# Mutating a nanobody against a DUF3024 protein

The target is a DUF3024 domain-containing protein from Chitinophagaceae.

Target sequence: MCCGKSWVSHRYEQENLNECPFLFLQSMAFTSEQIDSITTLMDVYIAARRPPEHMRAQLDLGWRFDGLSLFIFEIRPQWNDHSVILHHDFAKATWVESKKQWNIYWHRASGKWQVYEPLQWAGNLQRFLLEVTKDPHHCFRG

Starting nanobody, numbered sequentially along the chain: QVQLVETGGGLVQPGGSLRLSCTASGFIFNIEFATWYRQAPGKQRELVAVISVRDGSANYTDSVRGRFTISRDNTKNMVYLQMNSLKPEDTAVYYCNVNFSDSWGQGTQVTVSS

All structures and outcomes here are computed predictions, not laboratory measurements.

## Trial 1: F33M

Binder F33, in CDR1, rests against V44, Y45 and A48 on a target helix. With methionine there, predicted binding is essentially unchanged, and the starting design remains the reference. M33 keeps V44 and A48 but not Y45, and binder N59 loses its backbone hydrogen bond to target T40. A flexible hydrophobic chain can apparently stand in for the ring.

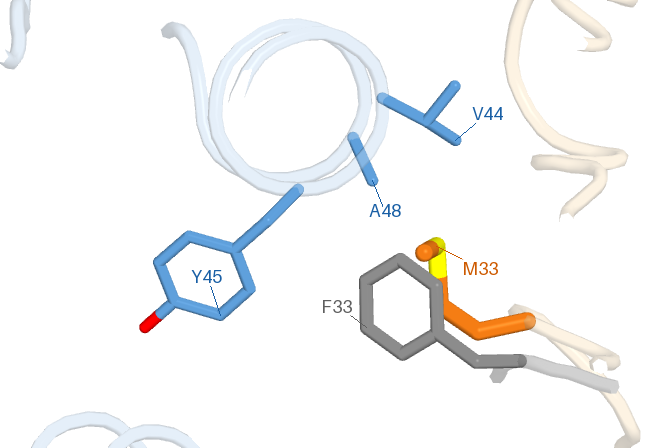
F33M beside target V44, Y45 and A48, with the old side chain gray, the new one orange and target residues blue. The close-ups each come from a single predicted structure, whose polar contacts are dashed; some don't hold up in repeat predictions, and the text doesn't count them.

## Trial 2: F33V

Valine replaces the same ring lying against target V44, Y45 and A48. The modelled interaction gets weaker. V33 only grazes A48, and the binder's N59 hydrogen bond disappears again. Valine is probably too short to cover this patch.

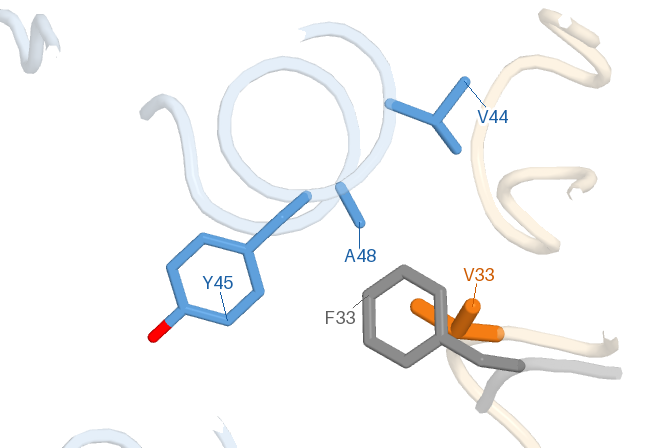
F33V with target V44, Y45 and A48.

## Trial 3: S52M/F100Q

Binder S52, in CDR2, brushes target V44 and A48, while F100, in CDR3, nestles against target L41, Y45, Q126 and L129. Predicted binding is about unchanged, and neither mutation is kept.

The pose shifts. M52 covers target V44, Y45 and A48, while binder F33 leaves V44 and A48 for Q126 and L129. Binder Q100 and E32 meet target L130. The new arrangement may offset what is lost.

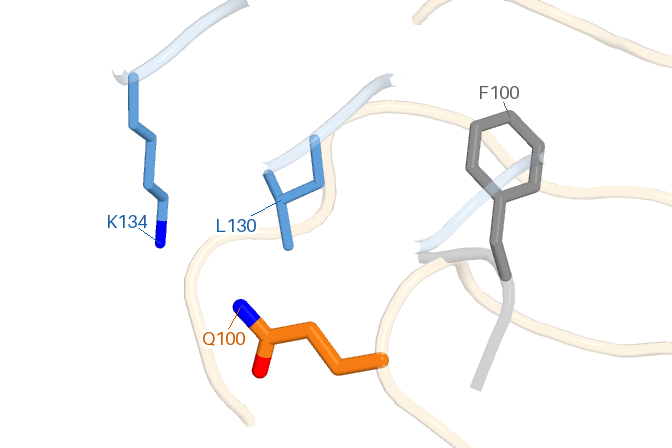
F100Q with target L130 and K134, the old binder overlaid on the new pose.

## Trial 4: F33Y

Tyrosine adds a hydroxyl to the binder ring that contacts target V44, Y45 and A48. Computed binding goes down. Y33 keeps Y45 and A48 but loses V44, and binder R54 ends up near the equally positive target R49. The hydroxyl may unsettle the ring's fit.

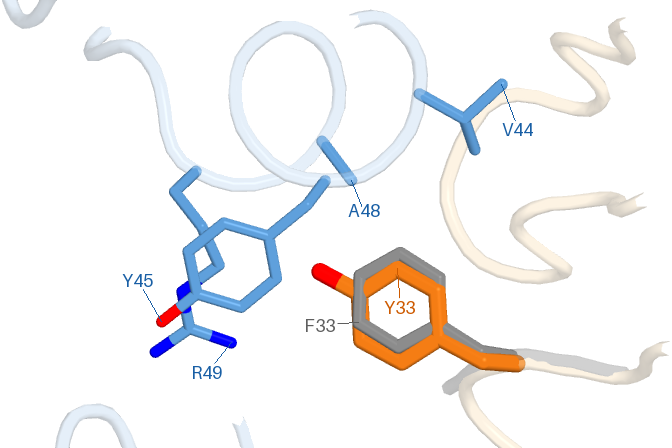
F33Y with target V44, Y45, A48 and R49.

## Trial 5: V50T

Binder V50, in CDR2, sits against target T40, L41 and V44. With threonine, the modelled interface deteriorates sharply. T50 loses L41, and binder N59 loses its hydrogen bond to T40. Since the two side chains are similar in shape, the likely cost is a hydroxyl in a largely nonpolar spot.

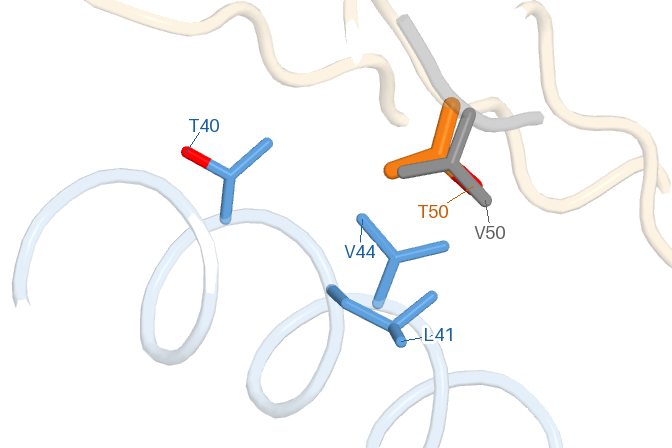
V50T with target T40, L41 and V44.

## Trial 6: V50D

Aspartate now replaces the valine facing target T40, L41 and V44. It comes out far behind in the prediction, and no reliable binding pose emerges. Burying a charge here would presumably strip away its water without supplying a partner.

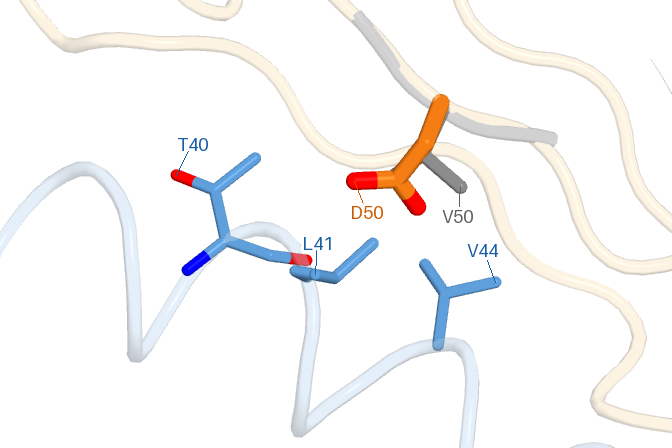
V50D overlaid on the reference pose, with target T40, L41 and V44.

## Trial 7: V50F

Phenylalanine puts a larger hydrophobe where V50 meets target T40, L41 and V44. Predicted binding is greatly reduced, and the binder's placement becomes uncertain. Together, the variants suggest a site that needs both nonpolar character and a compact shape.

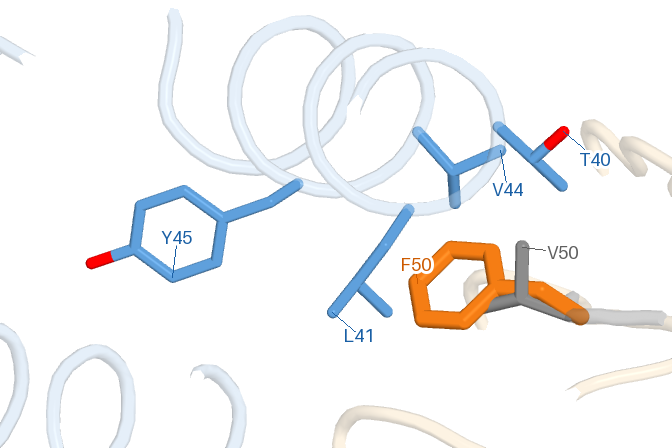
V50F overlaid on the reference pose, with target T40, L41, V44 and Y45.

## Trial 8: N59T

Binder N59, in CDR2, leans on target T40 and hydrogen-bonds to its backbone. With threonine, computed binding goes down steeply, leaving no dependable pose. The shorter, branched side chain may not reproduce the amide's fit. Losing the hydrogen bond is unlikely to explain everything, since F33M tolerates that loss.

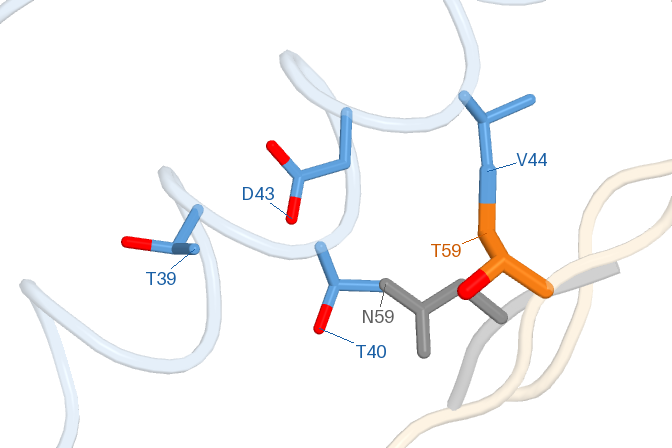
N59T with target T39, T40, D43 and V44.

## Trial 9: D102N

Binder D102, in CDR3, makes slight contact with target R127. Changing it to asparagine makes the modelled interaction weaker. The slight contact persists, and binder R54 approaches target R49, a like charge. Neutralizing D102 probably sacrifices an attraction to R127.

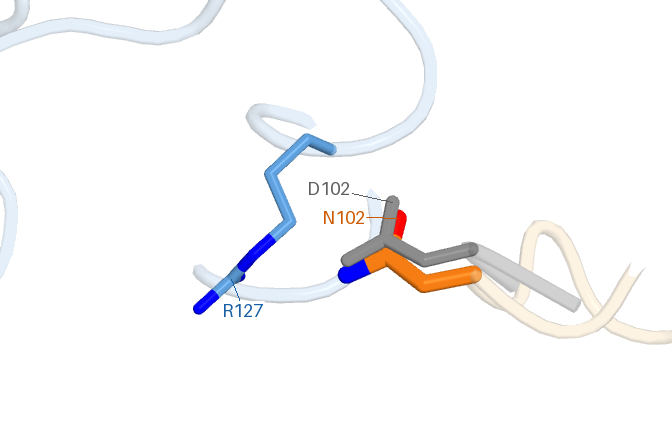
D102N with target R127.

## Trial 10: A34G

Binder A34, in CDR1, has no consistent contact with the target. Glycine comes out ahead in the prediction, and this design becomes the reference. G34 makes no lasting contact either, but binder N97 now settles against target Q126. The effect looks indirect, perhaps through extra room or backbone freedom.

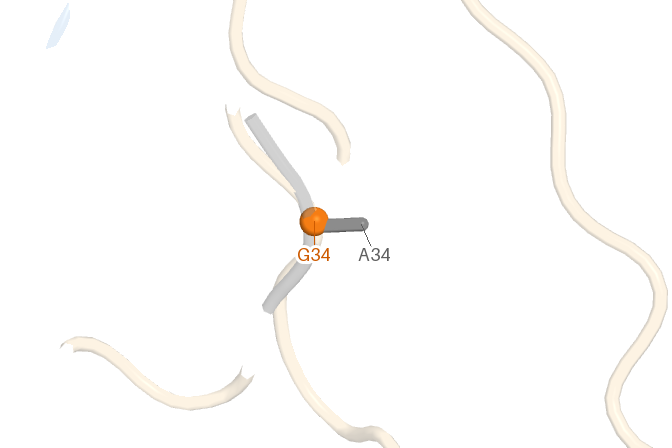
A34G, with no target residue near enough to draw.

## Trial 11: S52E

On the A34G reference, glutamate replaces the binder serine that skims target V44 and A48. Predicted binding is severely reduced, and no trustworthy pose is found. A long, charged side chain probably suits this close, nonpolar surface poorly.

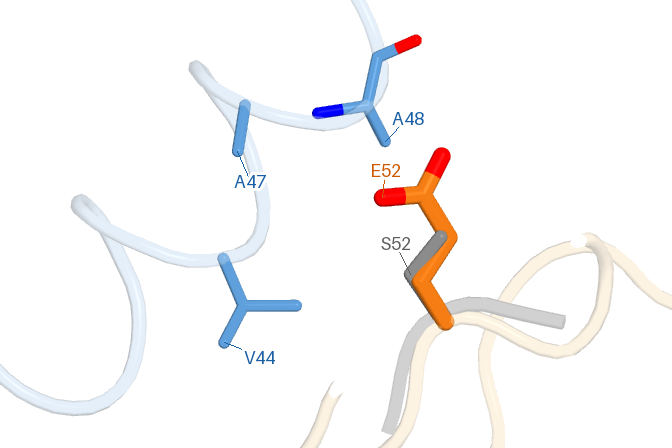
S52E overlaid on the reference pose, with target V44, A47 and A48.

## Trial 12: S52M

Methionine, this time without F100Q, replaces the same serine beside target V44 and A48. The modelled interaction gets much weaker. M52 contacts only A48. Binder R54 loses a hydrogen bond to the A48 backbone, and binder D102 loses a salt bridge to target R127, both present in the current reference. This pose seems to lack room for methionine, which trial 3 accommodates in a shifted one.

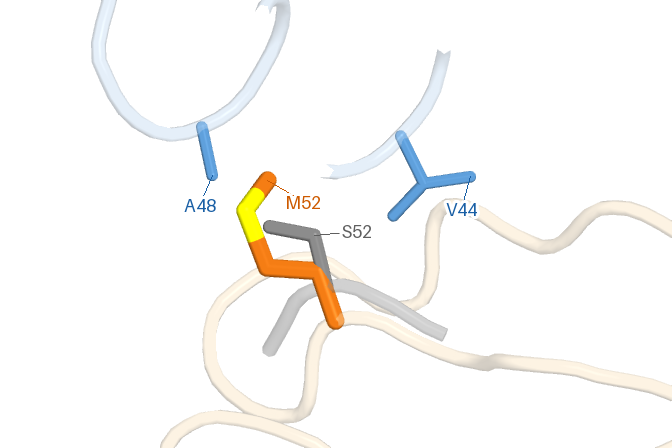
S52M with target V44 and A48.

## Trial 13: F100Y

Binder F100 lies among target L41, Y45, Q126 and L129. Adding a hydroxyl makes the modelled interface deteriorate badly. Y100 retains only L41 and Q126, and binder N97 loses both its hydrogen bond and its close fit with Q126. In this pose, the site apparently needs a nonpolar ring tip.

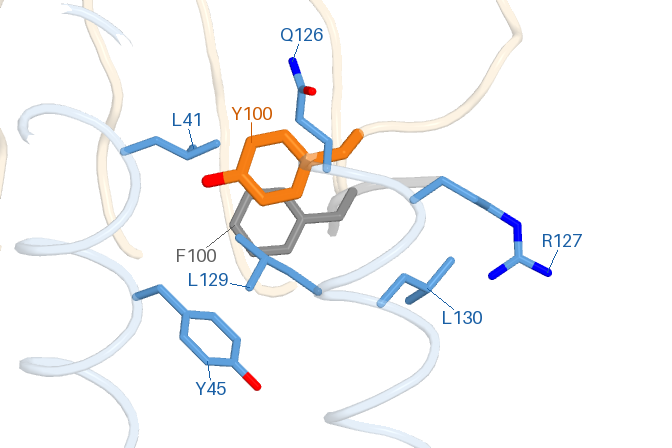
F100Y with target L41, Y45, Q126, R127, L129 and L130.

## Trial 14: F33I

Isoleucine takes the place of the binder ring against target V44, Y45 and A48. It comes out far behind in the prediction, without a well-defined pose. Like valine, it branches next to the backbone, which may fit worse than unbranched methionine or phenylalanine's flat ring.

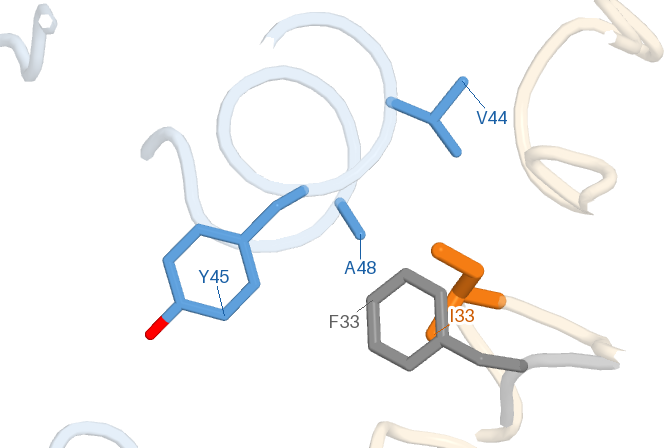
F33I with target V44, Y45 and A48.

## Trial 15: T35D

Binder T35, in CDR1, lightly contacts target L41 and Q126. With aspartate, computed binding goes down markedly. D35 has no stable target contact, and binder N97 loses its hold on Q126. Binder E32 regains its original salt bridge to target R49, but this does not compensate. A charge beside L41 and Q126 probably disrupts the local fit.

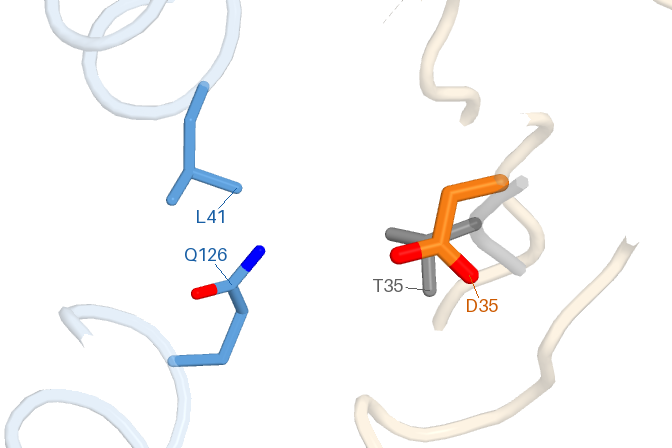
T35D with target L41 and Q126.

## Trial 16: S52A/S57I

Both binder serines lie in CDR2, with S52 grazing target V44 and A48 and S57 grazing V44. Predicted binding is improved, and both mutations join A34G in the reference.

A52 keeps the light contacts and I57 reaches target A47, although binder N97 and W104 no longer press against target Q126. A more hydrophobic loop plausibly suits this helix face, but neither mutation can be credited alone.

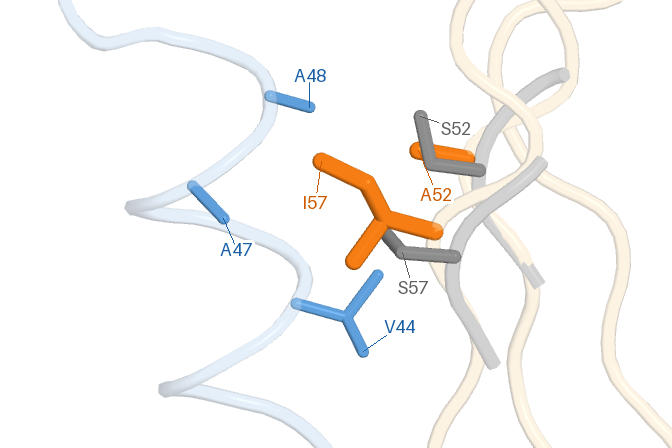
S52A/S57I with target V44, A47 and A48.

## Trial 17: D55I

Binder D55, in CDR2, just reaches target A47 and A48. With isoleucine, the modelled interface improves, and the mutation is kept. I55 lies against both alanines, while I57 gives up A47. Binder T35 gains a hydrogen bond to target Q126, binder W104 returns to Q126, and binder Q44 meets target K100. Alanine methyl groups likely suit a hydrophobe better than a carboxylate.

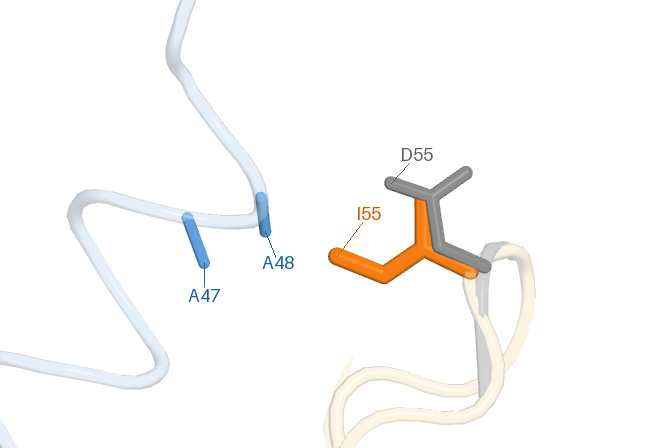
D55I with target A47 and A48.

## The resulting design

The best design carries A34G/S52A/D55I/S57I. It comes out far ahead of the start in the prediction, with a confidently modelled interface.

Final sequence: QVQLVETGGGLVQPGGSLRLSCTASGFIFNIEFGTWYRQAPGKQRELVAVIAVRIGIANYTDSVRGRFTISRDNTKNMVYLQMNSLKPEDTAVYYCNVNFSDSWGQGTQVTVSS

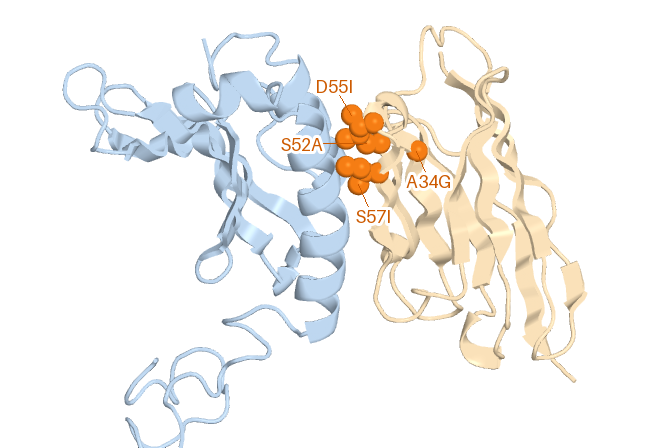
The final complex, with the target pale blue, the binder pale orange and mutated side chains as orange spheres.

## What this target wants

The predictions favor hydrophobic side chains of the right shape along the target helix from T40 to A48. Binder L47 and a compact V50 cover T40 and L41, F33 covers Y45 and A48, and I55 covers A47 and A48. Methionine is tolerated at binder position 33, and position 52 does best when small. Binder F100 links target L41 and Y45 to Q126 and L129.

Polar contacts flank this core. Binder N59 and Y60 hydrogen-bond to target T40, binder T35, Y37 and N97 do so to target Q126, and acidic D102 pairs with target R127. Glycine at binder position 34 seems to help indirectly.

On the binder, the predictions argue against negative charge at 35, 50 or 52, a hydroxyl at 33, 50 or 100, and branching next to the backbone at 33 or 59. They also disfavor neutralizing D102 and, in this pose, adding bulk at 50 or 52.